# Fitting an antibody to a DUF3850 domain

How can a binder satisfy charged side chains while covering the hydrophobic ones beside them? That is the problem posed by this site on a DUF3850 domain-containing protein from Micromonosporaceae, where arginines lie among aliphatic and aromatic residues.

Target sequence: MTGNRLLATPEPKPGDVLIIGREASVQFADDRAIRLRVIAVDCKWTYDGWIWLTGYVIDRYGNAAERREIFVQRHGLYRLPRRTET

Starting antibody Fv: VH: EVQLVESGGGLVQPGRSLRLSCTASGFTLRFFFMSWVRQAPGKGLEWVAEIEHSFFGSHTEYAESVKGRFTISRDDSKSIVYLQMNSLRTEDTALYYCTRDQEEVIDDDGKISYGMDVWGKGTTVTVSS VL: DIQMTQSPSSVSASVGDRVTITCRASQSISSYLNWYQQKPGKAPKLLIYAASFLQSGVPSRFSGSGSGTDFTLTISSLQPEDFASYFCQQLKSYPLTFGGGTKVEME

This is the structural model for those sequences.
Amino acid sequence: MTGNRLLATPEPKPGDVLIIGREASVQFADDRAIRLRVIAVDCKWTYDGWIWLTGYVIDRYGNAAERREIFVQRHGLYRLPRRTET
Amino acid sequence: EVQLVESGGGLVQPGRSLRLSCTASGFTLRFFFMSWVRQAPGKGLEWVAEIEHSFFGSHTEYAESVKGRFTISRDDSKSIVYLQMNSLRTEDTALYYCTRDQEEVIDDDGKISYGMDVWGKGTTVTVSS
Amino acid sequence: DIQMTQSPSSVSASVGDRVTITCRASQSISSYLNWYQQKPGKAPKLLIYAASFLQSGVPSRFSGSGSGTDFTLTISSLQPEDFASYFCQQLKSYPLTFGGGTKVEME
């Protein structure tokens, strides 16, 4: 590992904290981007690589704010690294 | 290696403007939160402003003492962070450091923690009549 | 704004001494507290993040503890290179305020 960075994760798992931005869906572009702690991933995919995620929107420190269900492109997903990965 | 170099400091009169630049090298700027921290002569450290990485539209935050007068910005393609300082006051006199925050890391308890892990040498701003 | 009260403002110590520095937050900051070392004429250097985790390359004689409002930086056996000023910073909420600093100087 050469340094800190967001990790591309087209196969997210419960417990991952994802950065959801424009690449995942245009509704999350720019200052509408969110951090999501994943609760569930719908394993049933569409033809276009879109997936349903259920999770908590969290602030920059990891505190939960609201629960959401979102529909996003899996190839636009990035996750925060865990301490054990750094 | 990883380095931050500030420039643009100088002597200016109250009410004037100055733009500081921070050139980053040895890392990919767009993945990092960046801050400006200042230190008046013989005094402690004061956080001035922070800009988030571009994934959040480069959201900015400011200390109350500079809000409305200072603007932090970034140009990730040039690896430069700026601090535009307008309506300067004598109490803005300080050594201004550019800092890089660690990338966000998830702790075992699900919290996110980071810190200012790289600092430049600073550039001096003196505001006097 | 969260005020950070750091004490003592200075301490005189000898090589080999155990040195303890404290920071108190005006409200809970969980564990969102960092410690920095600054030598004269130099930029600050990150020592500890998230209250208790050592930054890479920091000697193990440095340790941090605490959560909530009361935090401690400890140098278990002071070395000659440890004479410097030390600052805490809370990162719970904006503005990201620093403590007033503690100067550790040779007795």

All structures and binding effects here are computed estimates, not measurements. Numbering is sequential along each chain. Binder residues carry VH or VL, and unprefixed residues belong to the target. Each variant is compared with its parent, the best design so far.

## VH D107P and VL F53N/L96F

Q: Do these substitutions strengthen, weaken or preserve binding?

A: They strengthen it, by this estimate, and are carried forward. In CDR-H3, VH P107 rests against R83 in place of a salt bridge. VL N53 in CDR-L2 gives up most of the phenylalanine's contact with R83, while VL F96 in CDR-L3 newly grazes R60 and Y61. Elsewhere, VH E103 shifts from N4 and R5 to R35 and L80. No single substitution can be credited.

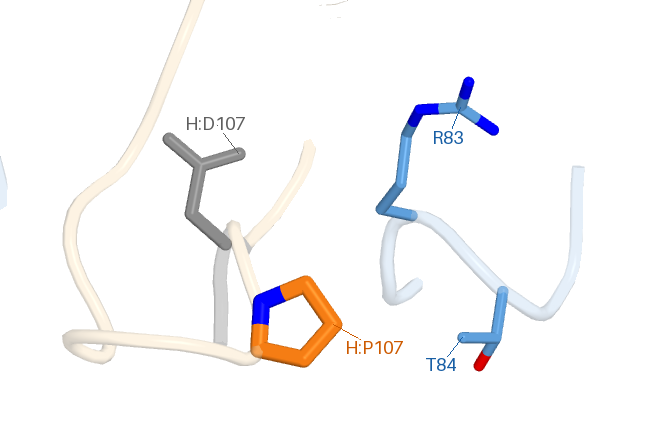
VH D107P near R83 and T84, with the old side chain gray, the new one orange and target residues blue. Dashes in these pictures mark polar contacts in a single prediction; the text goes by what most predictions agree on, which may be fewer bonds.

## VL L91E

Q: Would VL L91E be preferred over the parent?

A: Yes, it is predicted to bind better and becomes the parent. This CDR-L3 position hydrogen-bonds to Y61 through its backbone before and after, so direct contacts do not explain the gain. An acid may suit the arginine-rich surface at longer range.

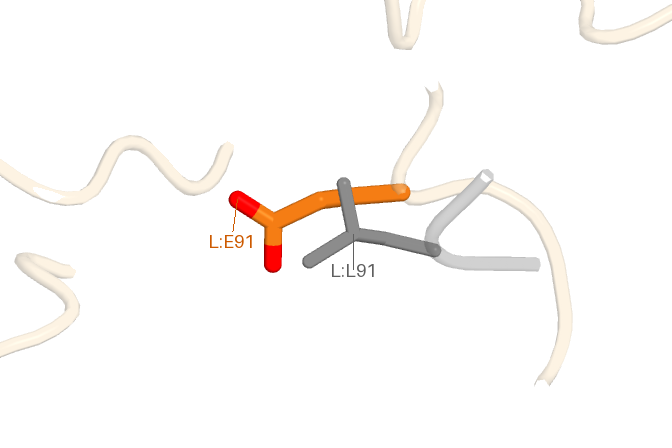
VL L91E, with no target residue close enough to be drawn.

## VH G110D

Q: Is binding preserved with VH G110D?

A: Yes, predicted binding is essentially preserved, and the parent stays. This CDR-H3 position trades a backbone hydrogen bond to R37 for a salt bridge with R82, plausibly an even exchange.

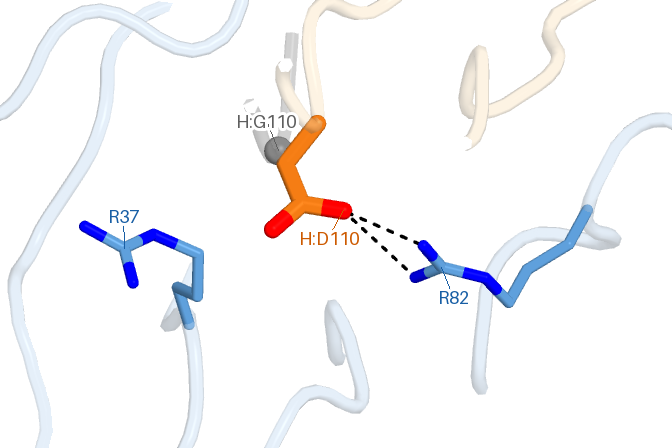
VH G110D with R37 and R82.

## VH E103Y/V105E

Q: What is your best estimate of how VH E103Y/V105E affects binding?

A: It weakens it greatly, by this estimate. In CDR-H3, VH Y103 lies against L6 and L80 but loses the salt bridge to R35. VH E105 keeps its backbone hydrogen bonds and pairs with R37 and R82, sacrificing the valine's packing on V17 and L80. The new charge pairs apparently cannot repay the combined losses.

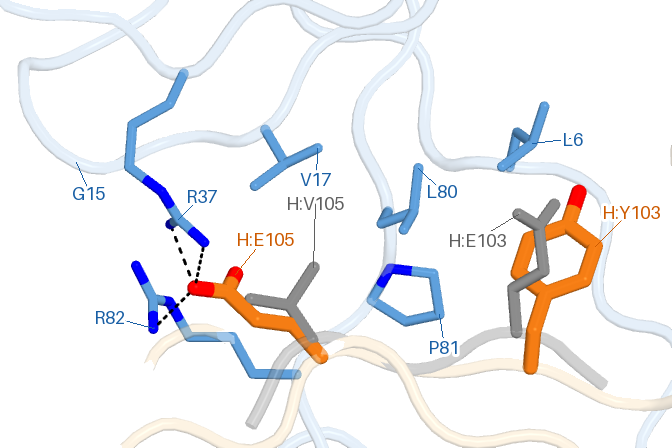
VH E103Y/V105E amid L6, V17, R37, L80 and R82.

## VH E50Q/Y114W

Q: Would VH E50Q/Y114W be preferred for engaging the target?

A: No, the parent is expected to bind better. Neutral VH Q50 in CDR-H2 loses the salt bridge to R60. VH W114 in CDR-H3 retains the tyrosine's packing on R60 and Y61 and a hydrogen bond to the R60 backbone, though VL Y32 loses its bond to Y61. The missing charge is a likely cause, but it is not tested alone.

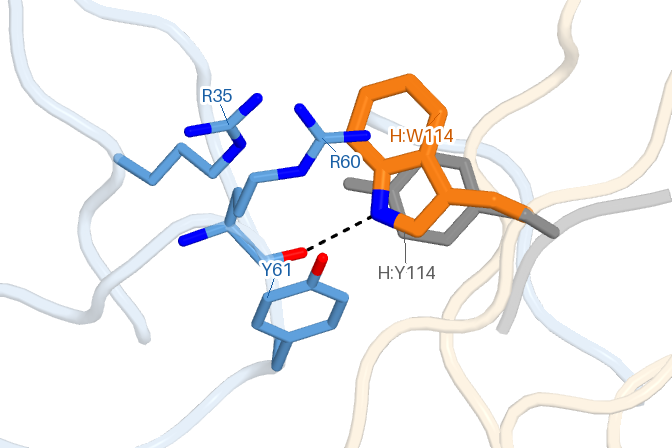
VH Y114W with R35, R60 and Y61.

## VH Y114I

Q: Is binding preserved in the VH Y114I variant?

A: No, modelled binding is sharply reduced. Isoleucine scarcely reaches R60, losing both the hydrogen bond and the packing on R60 and Y61. A short, branched side chain seems a poor replacement for a broad ring with a polar tip.

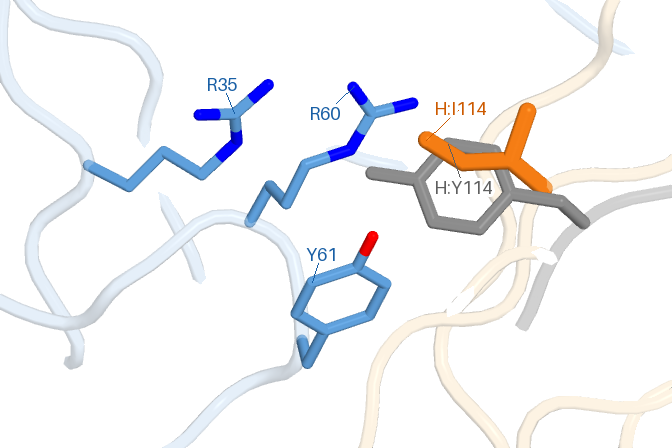
VH Y114I with R35, R60 and Y61.

## VH F31S/K111H and VL K92Y

Q: Does this combination strengthen, weaken or preserve binding?

A: It weakens it, by this estimate. In CDR-H1, VH S31 still meets L6 but loses Y78 and a backbone hydrogen bond to N4. In CDR-H3, VH H111 lacks the lysine's hydrogen bond to N63. VL Y92 in CDR-L3 keeps its backbone bond to Y61, so suspicion falls on the VH substitutions.

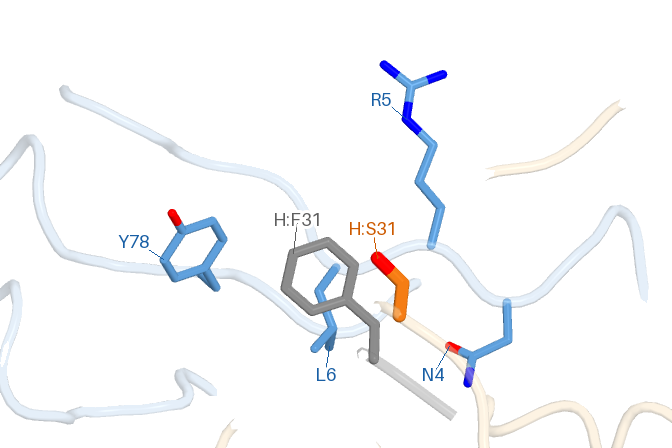
VH F31S with N4, R5, L6 and Y78.

## VH H53P/P107D

Q: Would VH H53P/P107D be preferred over the parent?

A: Yes, it is predicted to bind far better and becomes the parent. Restoring VH D107 recovers the salt bridge to R83. In CDR-H2, VH P53 makes no lasting contact, where histidine brushed I19 and R35. The pose shifts, bringing VH F31 onto I19 and VH F55 onto I20 and G21. Proline may shape its loop favorably, but the two contributions cannot be separated.

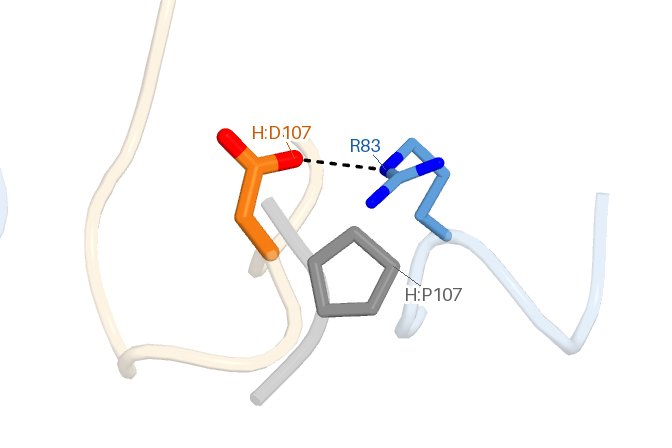
VH P107D beside R83, with the old binder laid onto the new pose.

## VH V105I

Q: Is binding preserved with VH V105I?

A: Yes, computed binding is about the same, and the parent stays. Isoleucine contacts P81, R82, R83 and T86 just as valine does, so the extra carbon appears to fit without adding much.

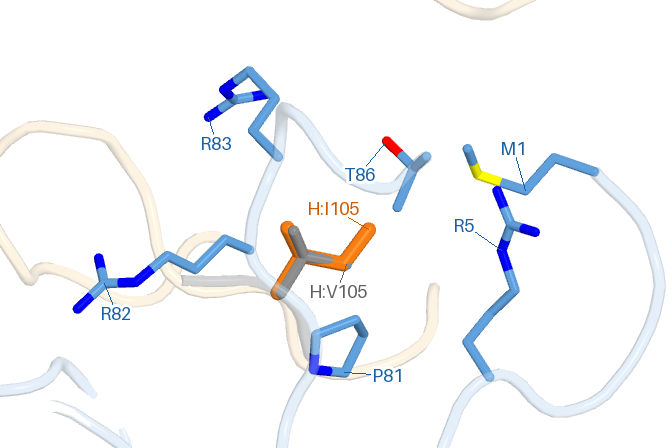
VH V105I with P81, R82, R83 and T86.

## VH G26N/K111D/I112E

Q: Would you estimate that VH G26N/K111D/I112E strengthens, weakens or preserves binding?

A: It greatly weakens predicted binding, and the variant cannot be placed reliably on the target. In the parent, VH G26 in CDR-H1 skims G3, and VH K111 hydrogen-bonds to N63. VH I112 in CDR-H3 covers R60, Y61 and G62 and pairs backbones with Y61. Burying a charge there could be costly, but the new contacts are unknown.

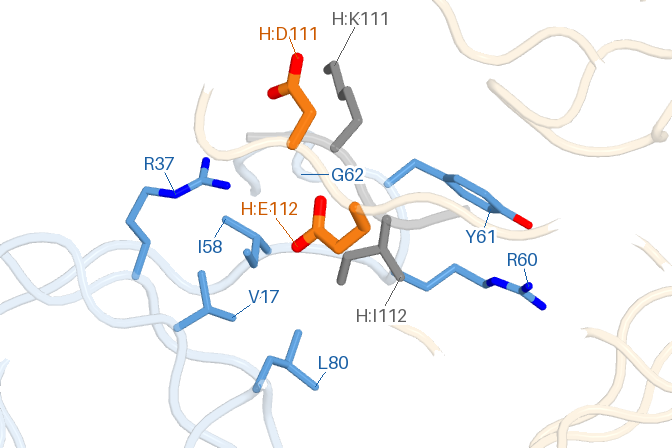
VH K111D/I112E with V17, R37, R60, Y61, G62 and L80.

## VH F27Y

Q: Would VH F27Y be preferred over the parent?

A: No; neither is expected to bind better, so the parent stays. This CDR-H1 ring swaps a faint contact with G3 for one with N4, and is probably too peripheral for the hydroxyl to matter.

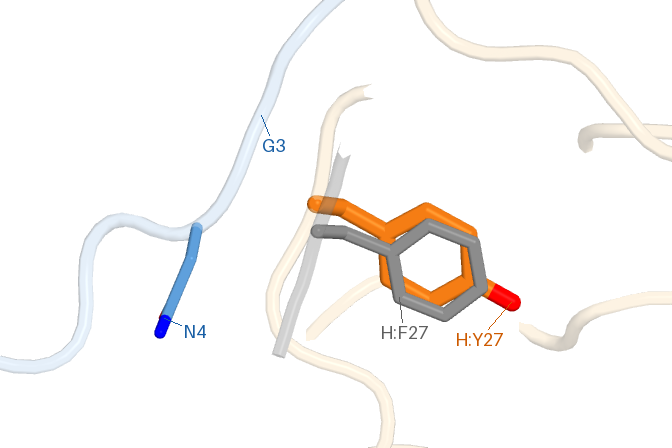
VH F27Y near G3 and N4.

## VH F55S

Q: Is binding preserved in the VH F55S variant?

A: No, predicted binding is reduced. The CDR-H2 phenylalanine spans I19, I20, G21, A33 and Y78, whereas serine only grazes I19, D30 and A33. VH F31 also loses I19 and Y78, and VH R30 its salt bridge to E23. The ring seems both to cover a hydrophobic patch and to steady its neighbors.

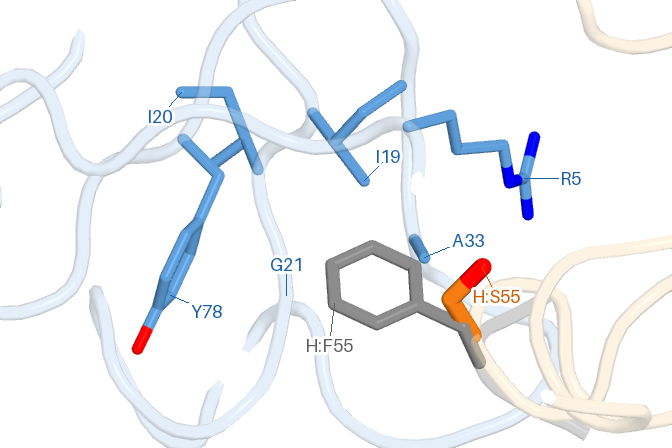
VH F55S with I19, I20, G21, A33 and Y78.

## VH I106D and VL K92N

Q: Does this pair strengthen, weaken or preserve binding?

A: It weakens it severely, by this estimate. VH I106 in CDR-H3 sits on V17 and L80 and forms backbone hydrogen bonds with P81 and R83; aspartate holds none of these contacts. VL N92 retains the backbone bond to Y61, so placing a charge at a hydrophobic patch is the likelier cause.

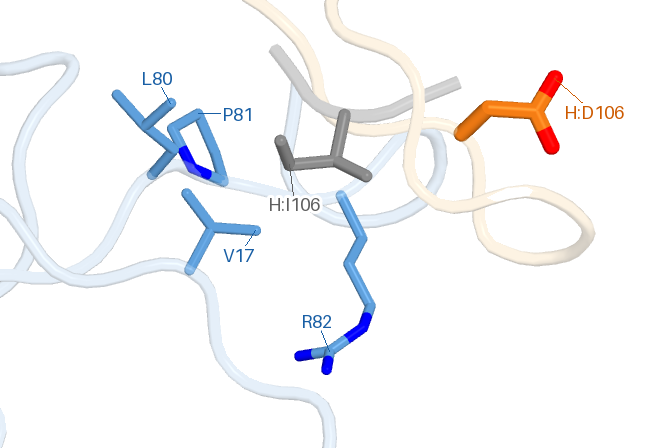
VH I106D with V17, L80, P81 and R82.

## VH Y114E

Q: Would VH Y114E be preferred for engaging the target?

A: No, the parent is predicted to bind far better. Glutamate loses the tyrosine's hold on R60 and Y61 and finds no stable partner, although VH D101 now pairs with R60. As with isoleucine, the missing ring probably explains the loss.

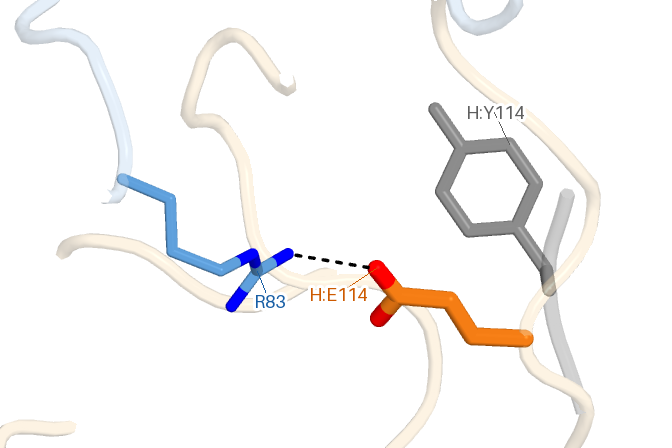
VH Y114E and R83, with the old binder laid onto the new pose.

## VH F56L/V105I

Q: Is binding preserved with VH F56L/V105I?

A: No, modelled binding is greatly reduced. VH F56 in CDR-H2 lies across I19, A33, I34 and R35, while leucine makes only glancing contacts. The pose shifts, and VH R30 and VH F31 lose contacts too. VH V105I keeps its contacts and is neutral alone, which points to VH F56L: hydrophobicity without the ring's size and shape seems insufficient.

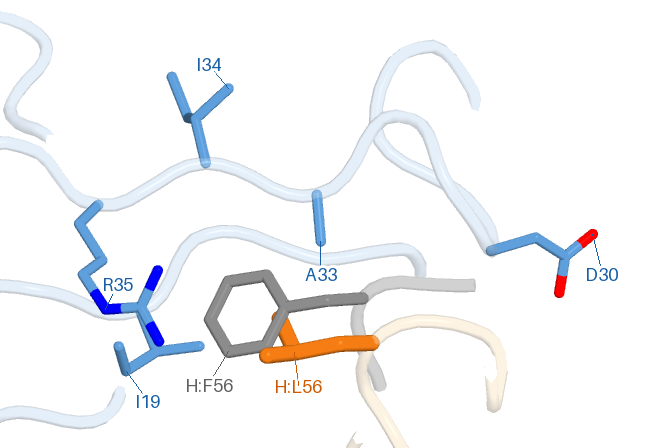
VH F56L with I19, D30, A33, I34 and R35.

## What the target wants

The best design carries VH H53P and VL F53N/L91E/L96F. It has a confidently modelled interface and is predicted to bind far better than the start.

Final sequence: VH: EVQLVESGGGLVQPGRSLRLSCTASGFTLRFFFMSWVRQAPGKGLEWVAEIEPSFFGSHTEYAESVKGRFTISRDDSKSIVYLQMNSLRTEDTALYYCTRDQEEVIDDDGKISYGMDVWGKGTTVTVSS VL: DIQMTQSPSSVSASVGDRVTITCRASQSISSYLNWYQQKPGKAPKLLIYAASNLQSGVPSRFSGSGSGTDFTLTISSLQPEDFASYFCQQEKSYPFTFGGGTKVEME

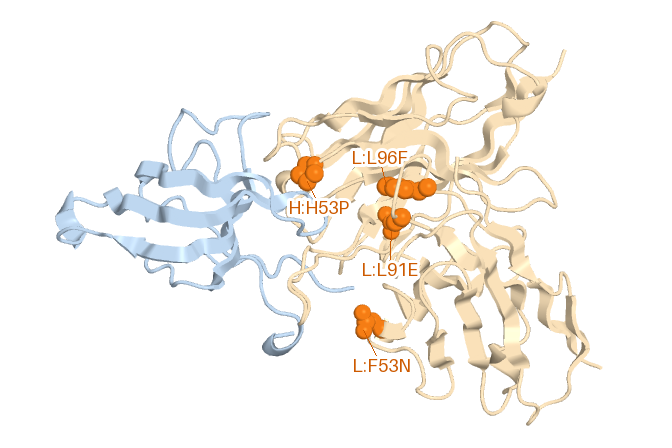
The final complex, with the target pale blue, the binder pale orange and side chains that differ from the start as orange spheres.

The predictions favor aromatic rings at VH 55 and VH 56 over the I19 and A33 patch, and at VH 114 against R60 and Y61. Combined substitutions suggest, less directly, keeping phenylalanine at VH 31 and aliphatic side chains at VH 106 and VH 112, where CDR-H3 also pairs with the target's backbone.

Around this core, the favored design has acids at VH 50 for R60, VH 104 for R35, and VH 107 and VH 108 for R83. Glutamate at VL 91 helps predicted binding without forming a salt bridge. Modest changes at VH 27, VH 105 and VH 110 are tolerated.

The predictions disfavor shrinking the central rings or trading hydrophobic packing for acids, even beside an arginine.